# Designing a minibinder against platelet endothelial cell adhesion molecule

The target is an Ig-like C2-type domain of human platelet endothelial cell adhesion molecule.

Target sequence: PVDEVQISILSSKVVESGEDIVLQCAVNEGSGPITYKFYREKEGKPFYQMTSNATQAFWTKQKASKEQEGEYYCTAFNRANHASSVPRSKILT

Starting binder: NALVTRADFLAMAAGIGDEEIRRIAIELFDEELARAGTSTIRDSAEVVRRASAEVRRRRAAARGASDERIRLRVRNNNQ

A model of the two together, with the target as the first chain:
Amino acid sequence: PVDEVQISILSSKVVESGEDIVLQCAVNEGSGPITYKFYREKEGKPFYQMTSNATQAFWTKQKASKEQEGEYYCTAFNRANHASSVPRSKILT
Amino acid sequence: NALVTRADFLAMAAGIGDEEIRRIAIELFDEELARAGTSTIRDSAEVVRRASAEVRRRRAAARGASDERIRLRVRNNNQ
């Protein structure tokens, strides 16, 4: 089971156009594969996702532009939870 | 502040899409293990942050100056 999901900016919070962005989505605890989804607040669908046994997942973007400006959040869920219960559609607000 | 082994970090780093950041992050992780004389690291995010900063510095030197800025914010909340 996944518990406590947090998103952090590992690059600078203010980057120059053409620089890179690195975001991290992390959980405190979880076992088995965890599916991480990254969202921009202005969009309704995740723009990136991955599944991993790790308790942290990253998204990187080279050559950022104003298109990337804004507020971000992420979600994480465990495949064990997905297989045995109704998947939660969002863990962060 | 989970302790992270090298195997754990490599699995995590495989998900870093930027190859250069990934490579440098692994190098920095190994350097930190050697410096501390340990088999685990507590702050793996700081290792990635340092790698990102190093790559940023290298790419800025190659790219030339840009003054246009992009502001990012994150939203964390427990329900």

The structures and binding effects described here are computed, not measured.

## The loop at position 18 and the binder's strand

D18Y is predicted to bind worse than the starting design, which remains the parent. The binder's D18 lies unfavorably near the target's acidic D20, but it also hydrogen bonds to target T60 and Q62. Tyrosine removes the charge, though its ring may be too bulky for this loop. That is only an inference, since the variant has no reliable modelled pose.

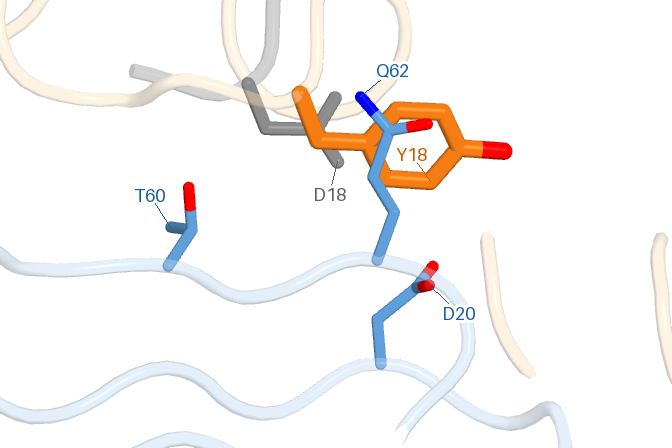
D18Y, with the old side chain in gray, the new one in orange, and target residues D20, T60 and Q62 in blue. Each close-up shows one of several predicted models, with close polar atoms joined by dashes; the description keeps to bonds found in a majority of the models.

V74K is predicted to diminish binding. In the parent, V74 extends from the binder's strand to rest against the target's I7 and I9. The variant cannot be placed with confidence, but a charged lysine is plausibly a poor partner for these hydrophobic side chains.

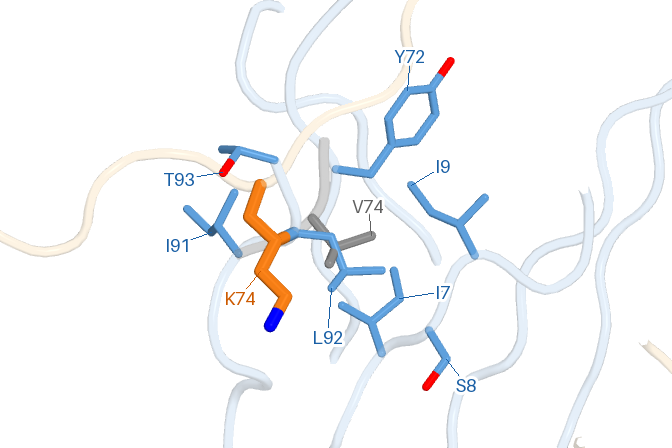
V74K, with target residues including I7, I9 and Y72.

E31R+R73S+V74A is also predicted to bind worse, and its placement is uncertain. The parent's E31, in the second helix, has no stable contact, while its R73 pairs through the backbone with target G70 and Y72 and leans on E71. Alanine at binder position 74 would cover less of target I7 and I9 than valine, but the three effects cannot be separated.

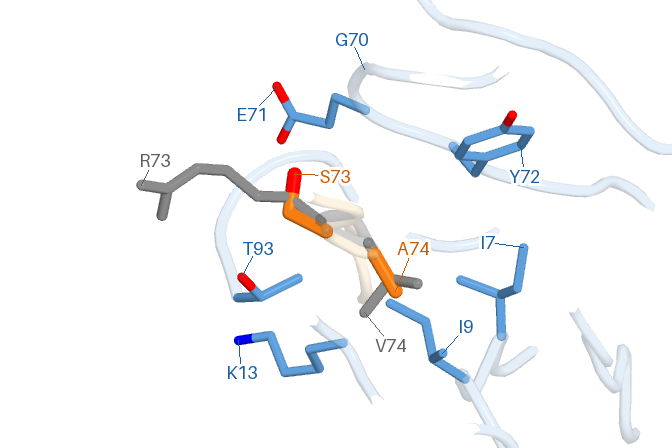
R73S+V74A, with target residues including I7, I9, G70, E71 and Y72.

M12S+R73S is predicted to bind far better and becomes the parent. In the binder's first helix, S12 keeps methionine's contacts with target Q56 and F58 and adds a hydrogen bond to Q56. On the strand, S73 gives up the contact with target E71 but retains the backbone pairing, which needs no particular side chain.

Binder A2, D8 and F9 now reach target T55, A54 and F58, respectively. A smaller residue at position 12 may let the helix settle closer, although neither mutation is tested alone.

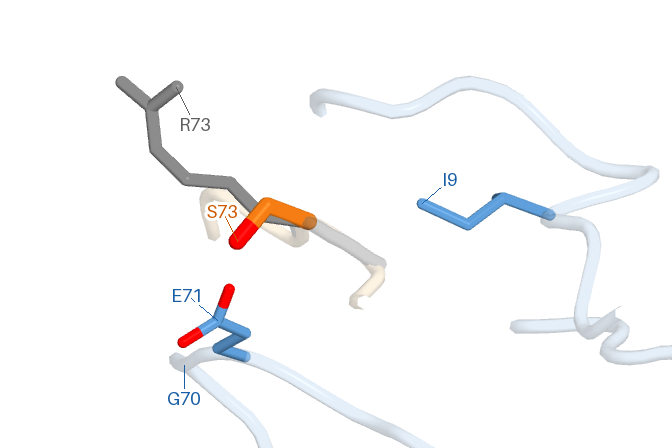
R73S, with target residues I9, G70 and E71.

With V74G+N76K, the design is predicted to bind worse. Glycine loses valine's packing against target I7 and I9, and its flexibility generally suits strands poorly. Lysine loses asparagine's contact with target Q6 and its hydrogen bonds to I7 and K90. The binder shifts, and its E68 no longer pairs with target S17, suggesting that one or both mutated positions help anchor the strand.

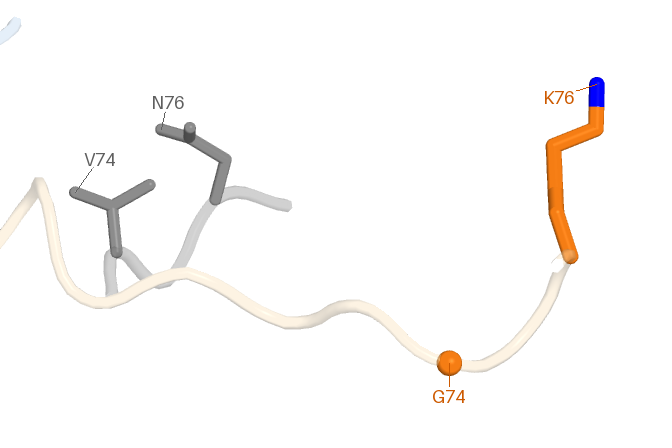
V74G+N76K, with the old binder laid onto the new pose and no target residue close enough to draw.

## Along the helices and the strand

G15I+I70F+N76Q is predicted to diminish binding sharply. The binder's G15 has a backbone hydrogen bond to target T60, which isoleucine trades for packing against M50, A57 and F58. Binder F70 keeps the backbone pairing with target V15, leaves S17 and reaches K66 and Q68, while binder Q76 extends to target S89 and I91.

Despite these additions, binder A2, D8 and F9 lose their contacts. The extra bulk may unseat the first helix, though no single mutation can be blamed.

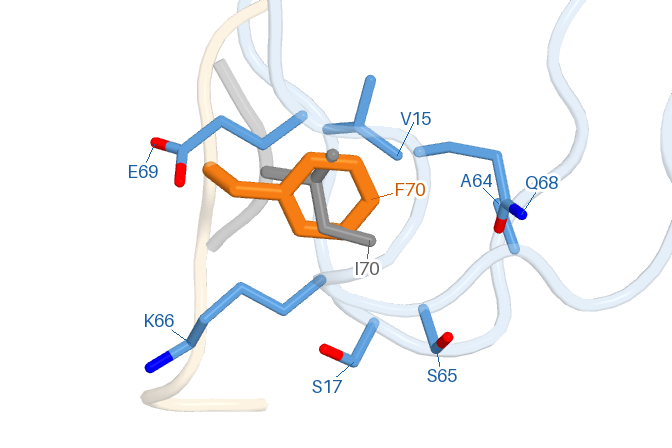
I70F, with target residues including V15, A64, K66, Q68 and E69.

A45Y is predicted to bind worse than the parent. Alanine in the binder's third helix sits against target L10, whereas tyrosine reaches to Q24 and A26. Binder A2, D8 and F9 again lose their previous packing, so the ring probably needs more room than the parent's arrangement offers.

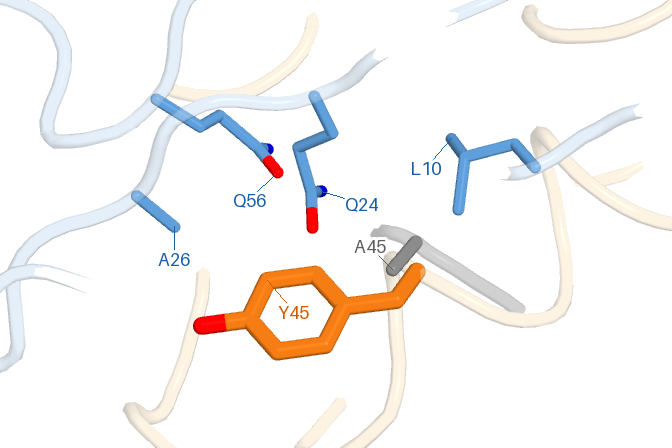
A45Y, with target residues L10, Q24, A26 and Q56.

D18N leaves predicted binding about the same and is not carried forward. Asparagine keeps the packing against target D20 and Q62 and replaces the charge repulsion with a hydrogen bond to D20. Read alongside D18Y, this suggests that size matters more than charge at this position.

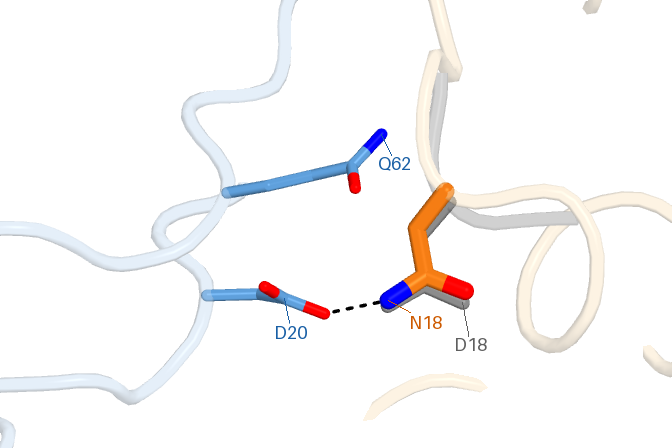
D18N, with target residues D20 and Q62.

The variant G15L+E19T+S52I is predicted to bind far worse, with no dependable pose. In the parent, G15 bonds to the backbone of target T60, binder E19 has no lasting contact, and binder S52 only grazes target L10, S11 and V22. Both variants that enlarge G15 fare badly, perhaps because glycine permits a backbone turn that larger residues resist, but both carry other mutations too.

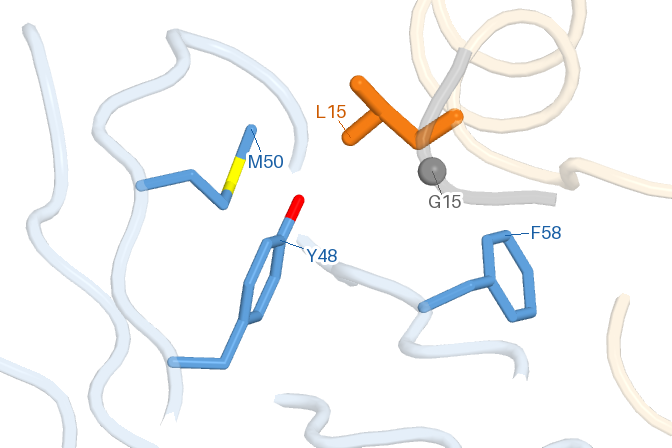
G15L, with target residues Y48, M50 and F58.

R71D makes essentially no difference to predicted binding. This strand residue loses its contact with target V14 and brings a negative charge near E69, yet its backbone hydrogen bonds to target E69 and G70 survive. Tolerance of a charge reversal suggests that the backbone does most of the work here.

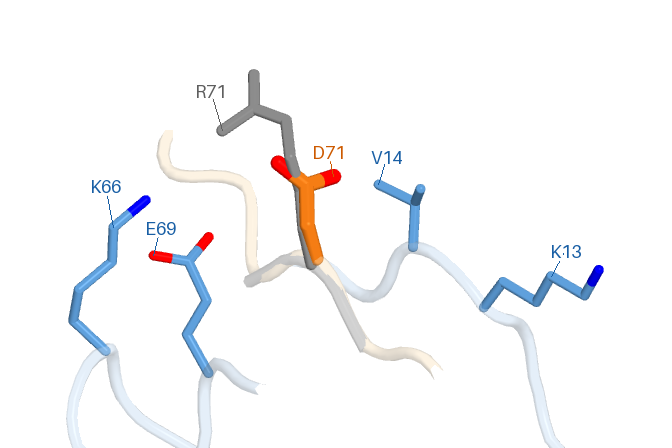
R71D, with target residues K13, V14, K66 and E69.

Together, S12Q+S66R+N77E are predicted to diminish binding greatly. The parent's S12 fits against target Q56 and F58, its S66 rests on target E16, and its N77 just brushes target K90. A longer glutamine could crowd the first helix's interface, but without a trustworthy pose the cause stays open.

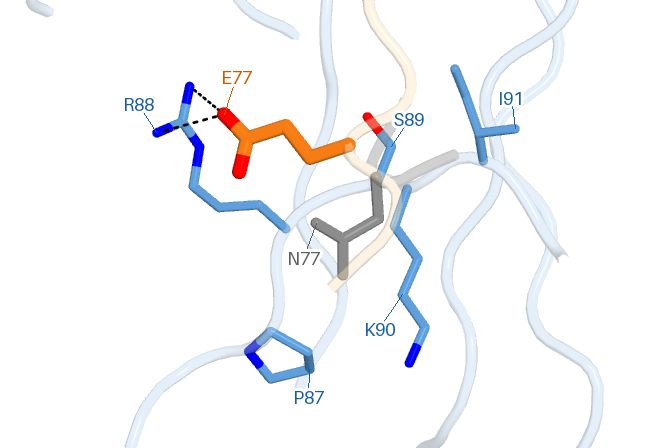
N77E, with target residues P87, R88, S89, K90 and I91.

S66Q is predicted to bind worse. Serine in the loop before the binder's strand touches target E16, while glutamine finds no steady partner. Binder E68 and R71 also lose packing against target K66 and E69, respectively. New contacts with target I91 farther along apparently do not compensate, and the loop may prefer a compact residue.

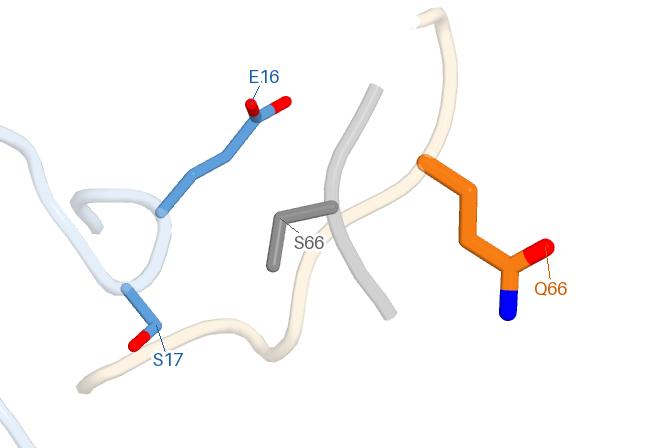
S66Q, with target residues E16 and S17.

## The first helix and the target's N53 loop

D8H is predicted to boost binding and becomes the parent. Aspartate in the binder's first helix touches target A54, and histidine keeps that contact while also reaching N53. Its broader, mostly neutral ring may suit this uncharged loop better than a carboxylate does.

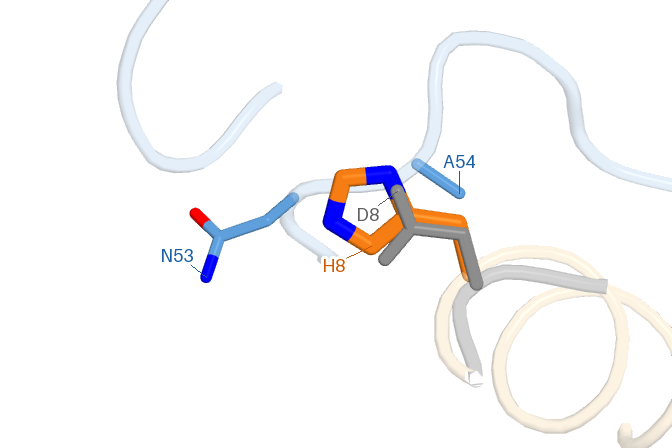
D8H, with target residues N53 and A54.

H8S+A11E+A14R is predicted to bind slightly better, and all three mutations carry forward. Binder S8 only skims the loop that histidine lay against. Binder E11, replacing an alanine that hardly reached target M50, rests on target S52 and hydrogen bonds to the backbone of N53. Binder R14 gains a glancing contact with target M50.

The new bond from E11 may make up for the lighter contact at position 8, though its effect is not isolated. Hydrogen bonds from binder G15 to target T60 and from binder D18 to target Q62 are lost, which may limit the gain.

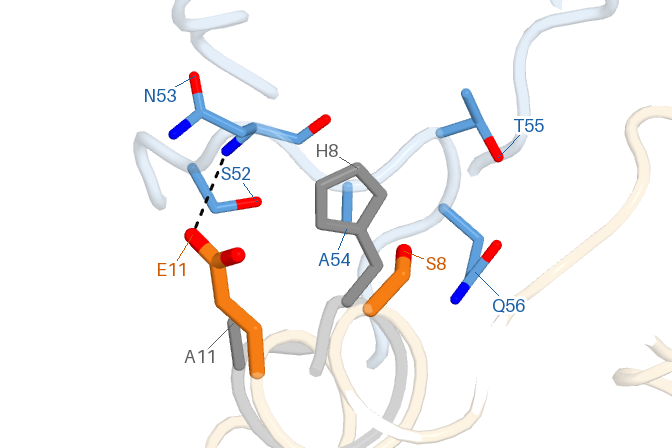
H8S+A11E, with target residues S52, N53, A54, T55 and Q56.

## Around the target's D20, S17 and K66

D18N+I21H+R71K is predicted to bind far worse. Binder N18 keeps target Q62 but this time loses D20, and histidine at binder position 21 barely reaches the D20 that isoleucine lay against. Binder K71 loses target V14 while preserving its backbone bonds. Binder I16 and R56 also lose packing against target F58 and E19, respectively.

Since D18N and another substitution at position 71 were neutral alone, I21H is the likeliest cause. Those variants had an earlier parent, however, and a combined effect is possible.

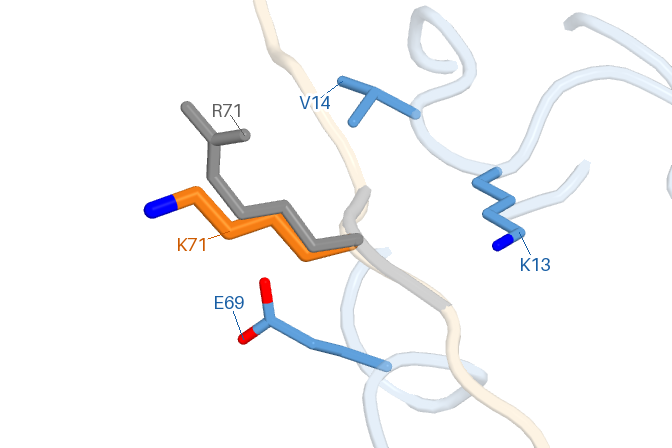
R71K, with target residues K13, V14 and E69.

R14F+E68Q is predicted to bind about as well as the parent, which is retained. Phenylalanine at binder position 14 makes the same marginal contact with target M50 as arginine. Binder Q68 loses the packing against target K66 but holds the backbone bond to S17, so the negative charge appears dispensable in this combination.

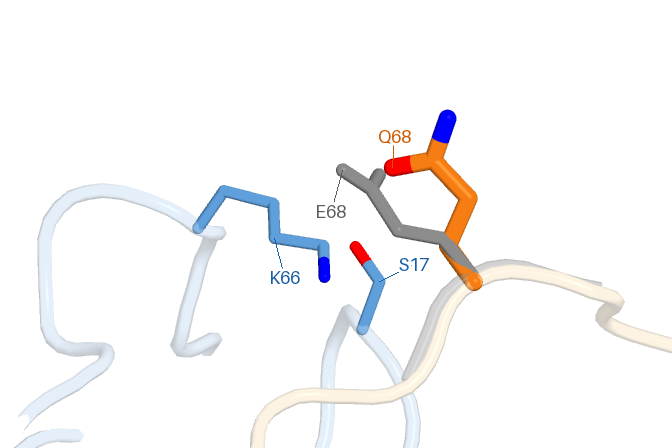
E68Q, with target residues S17 and K66.

E68R+N76Y is predicted to diminish binding by a large margin. Binder R68 still pairs with target S17 but puts a positive charge beside K66, and neighboring binder R69 loses its backbone bond to that lysine. Binder Y76 lies against target I7, giving up asparagine's hydrogen bond to the I7 backbone and its contact with Q6. Repulsion at one end of the strand and a lost bond at the other could both contribute.

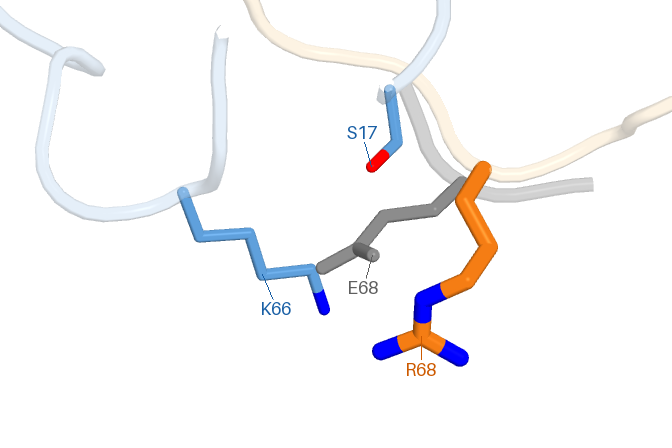
E68R, with target residues S17 and K66.

## What this target wants from a binder

The best design comes from the H8S+A11E+A14R variant and differs from the start by D8S+A11E+M12S+A14R+R73S. It is predicted to bind far better than the start, with moderate confidence in the modelled interface.

Final binder: NALVTRASFLESARGIGDEEIRRIAIELFDEELARAGTSTIRDSAEVVRRASAEVRRRRAAARGASDERIRLSVRNNNQ

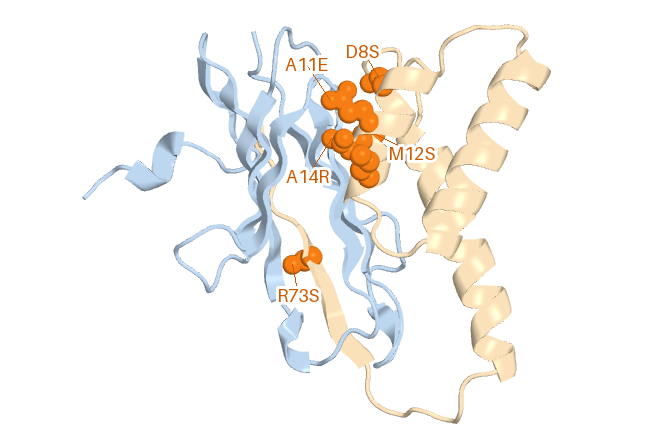
The final complex, with the target in pale blue, the binder in pale orange and the side chains that differ from the start as orange spheres.

The predictions favor a binder whose residues 68 to 75 pair through the backbone with target K13, V15 and S17 on one side and G70 and Y72 on the other. Hydrophobic side chains support that pairing: binder I70 against target V15 and A64, binder L72 against target I9 and I21, and binder V74 against target I7 and I9. Binder positions 71 and 73 seem more permissive, while every variant that replaces V74 or the hydrogen-bonding N76 is predicted to bind worse.

On the helical side, they favor a small polar residue at binder position 12 facing target Q56 and F58, and contact with the target's N53 loop through histidine at 8 or, in combination, glutamate at 11. The best design also keeps F9, I16 and V48 around target F58, and arginines 56, 59 and 63 opposite target E19 and D20, although no variant tests these.

The predictions argue against large rings at binder positions 18 and 45, a longer side chain at 66 and lysine at 74. With less certainty, because the mutations came in groups, they also favor keeping G15 and I21 in the binder and avoiding a positive charge at position 68, next to the target's K66.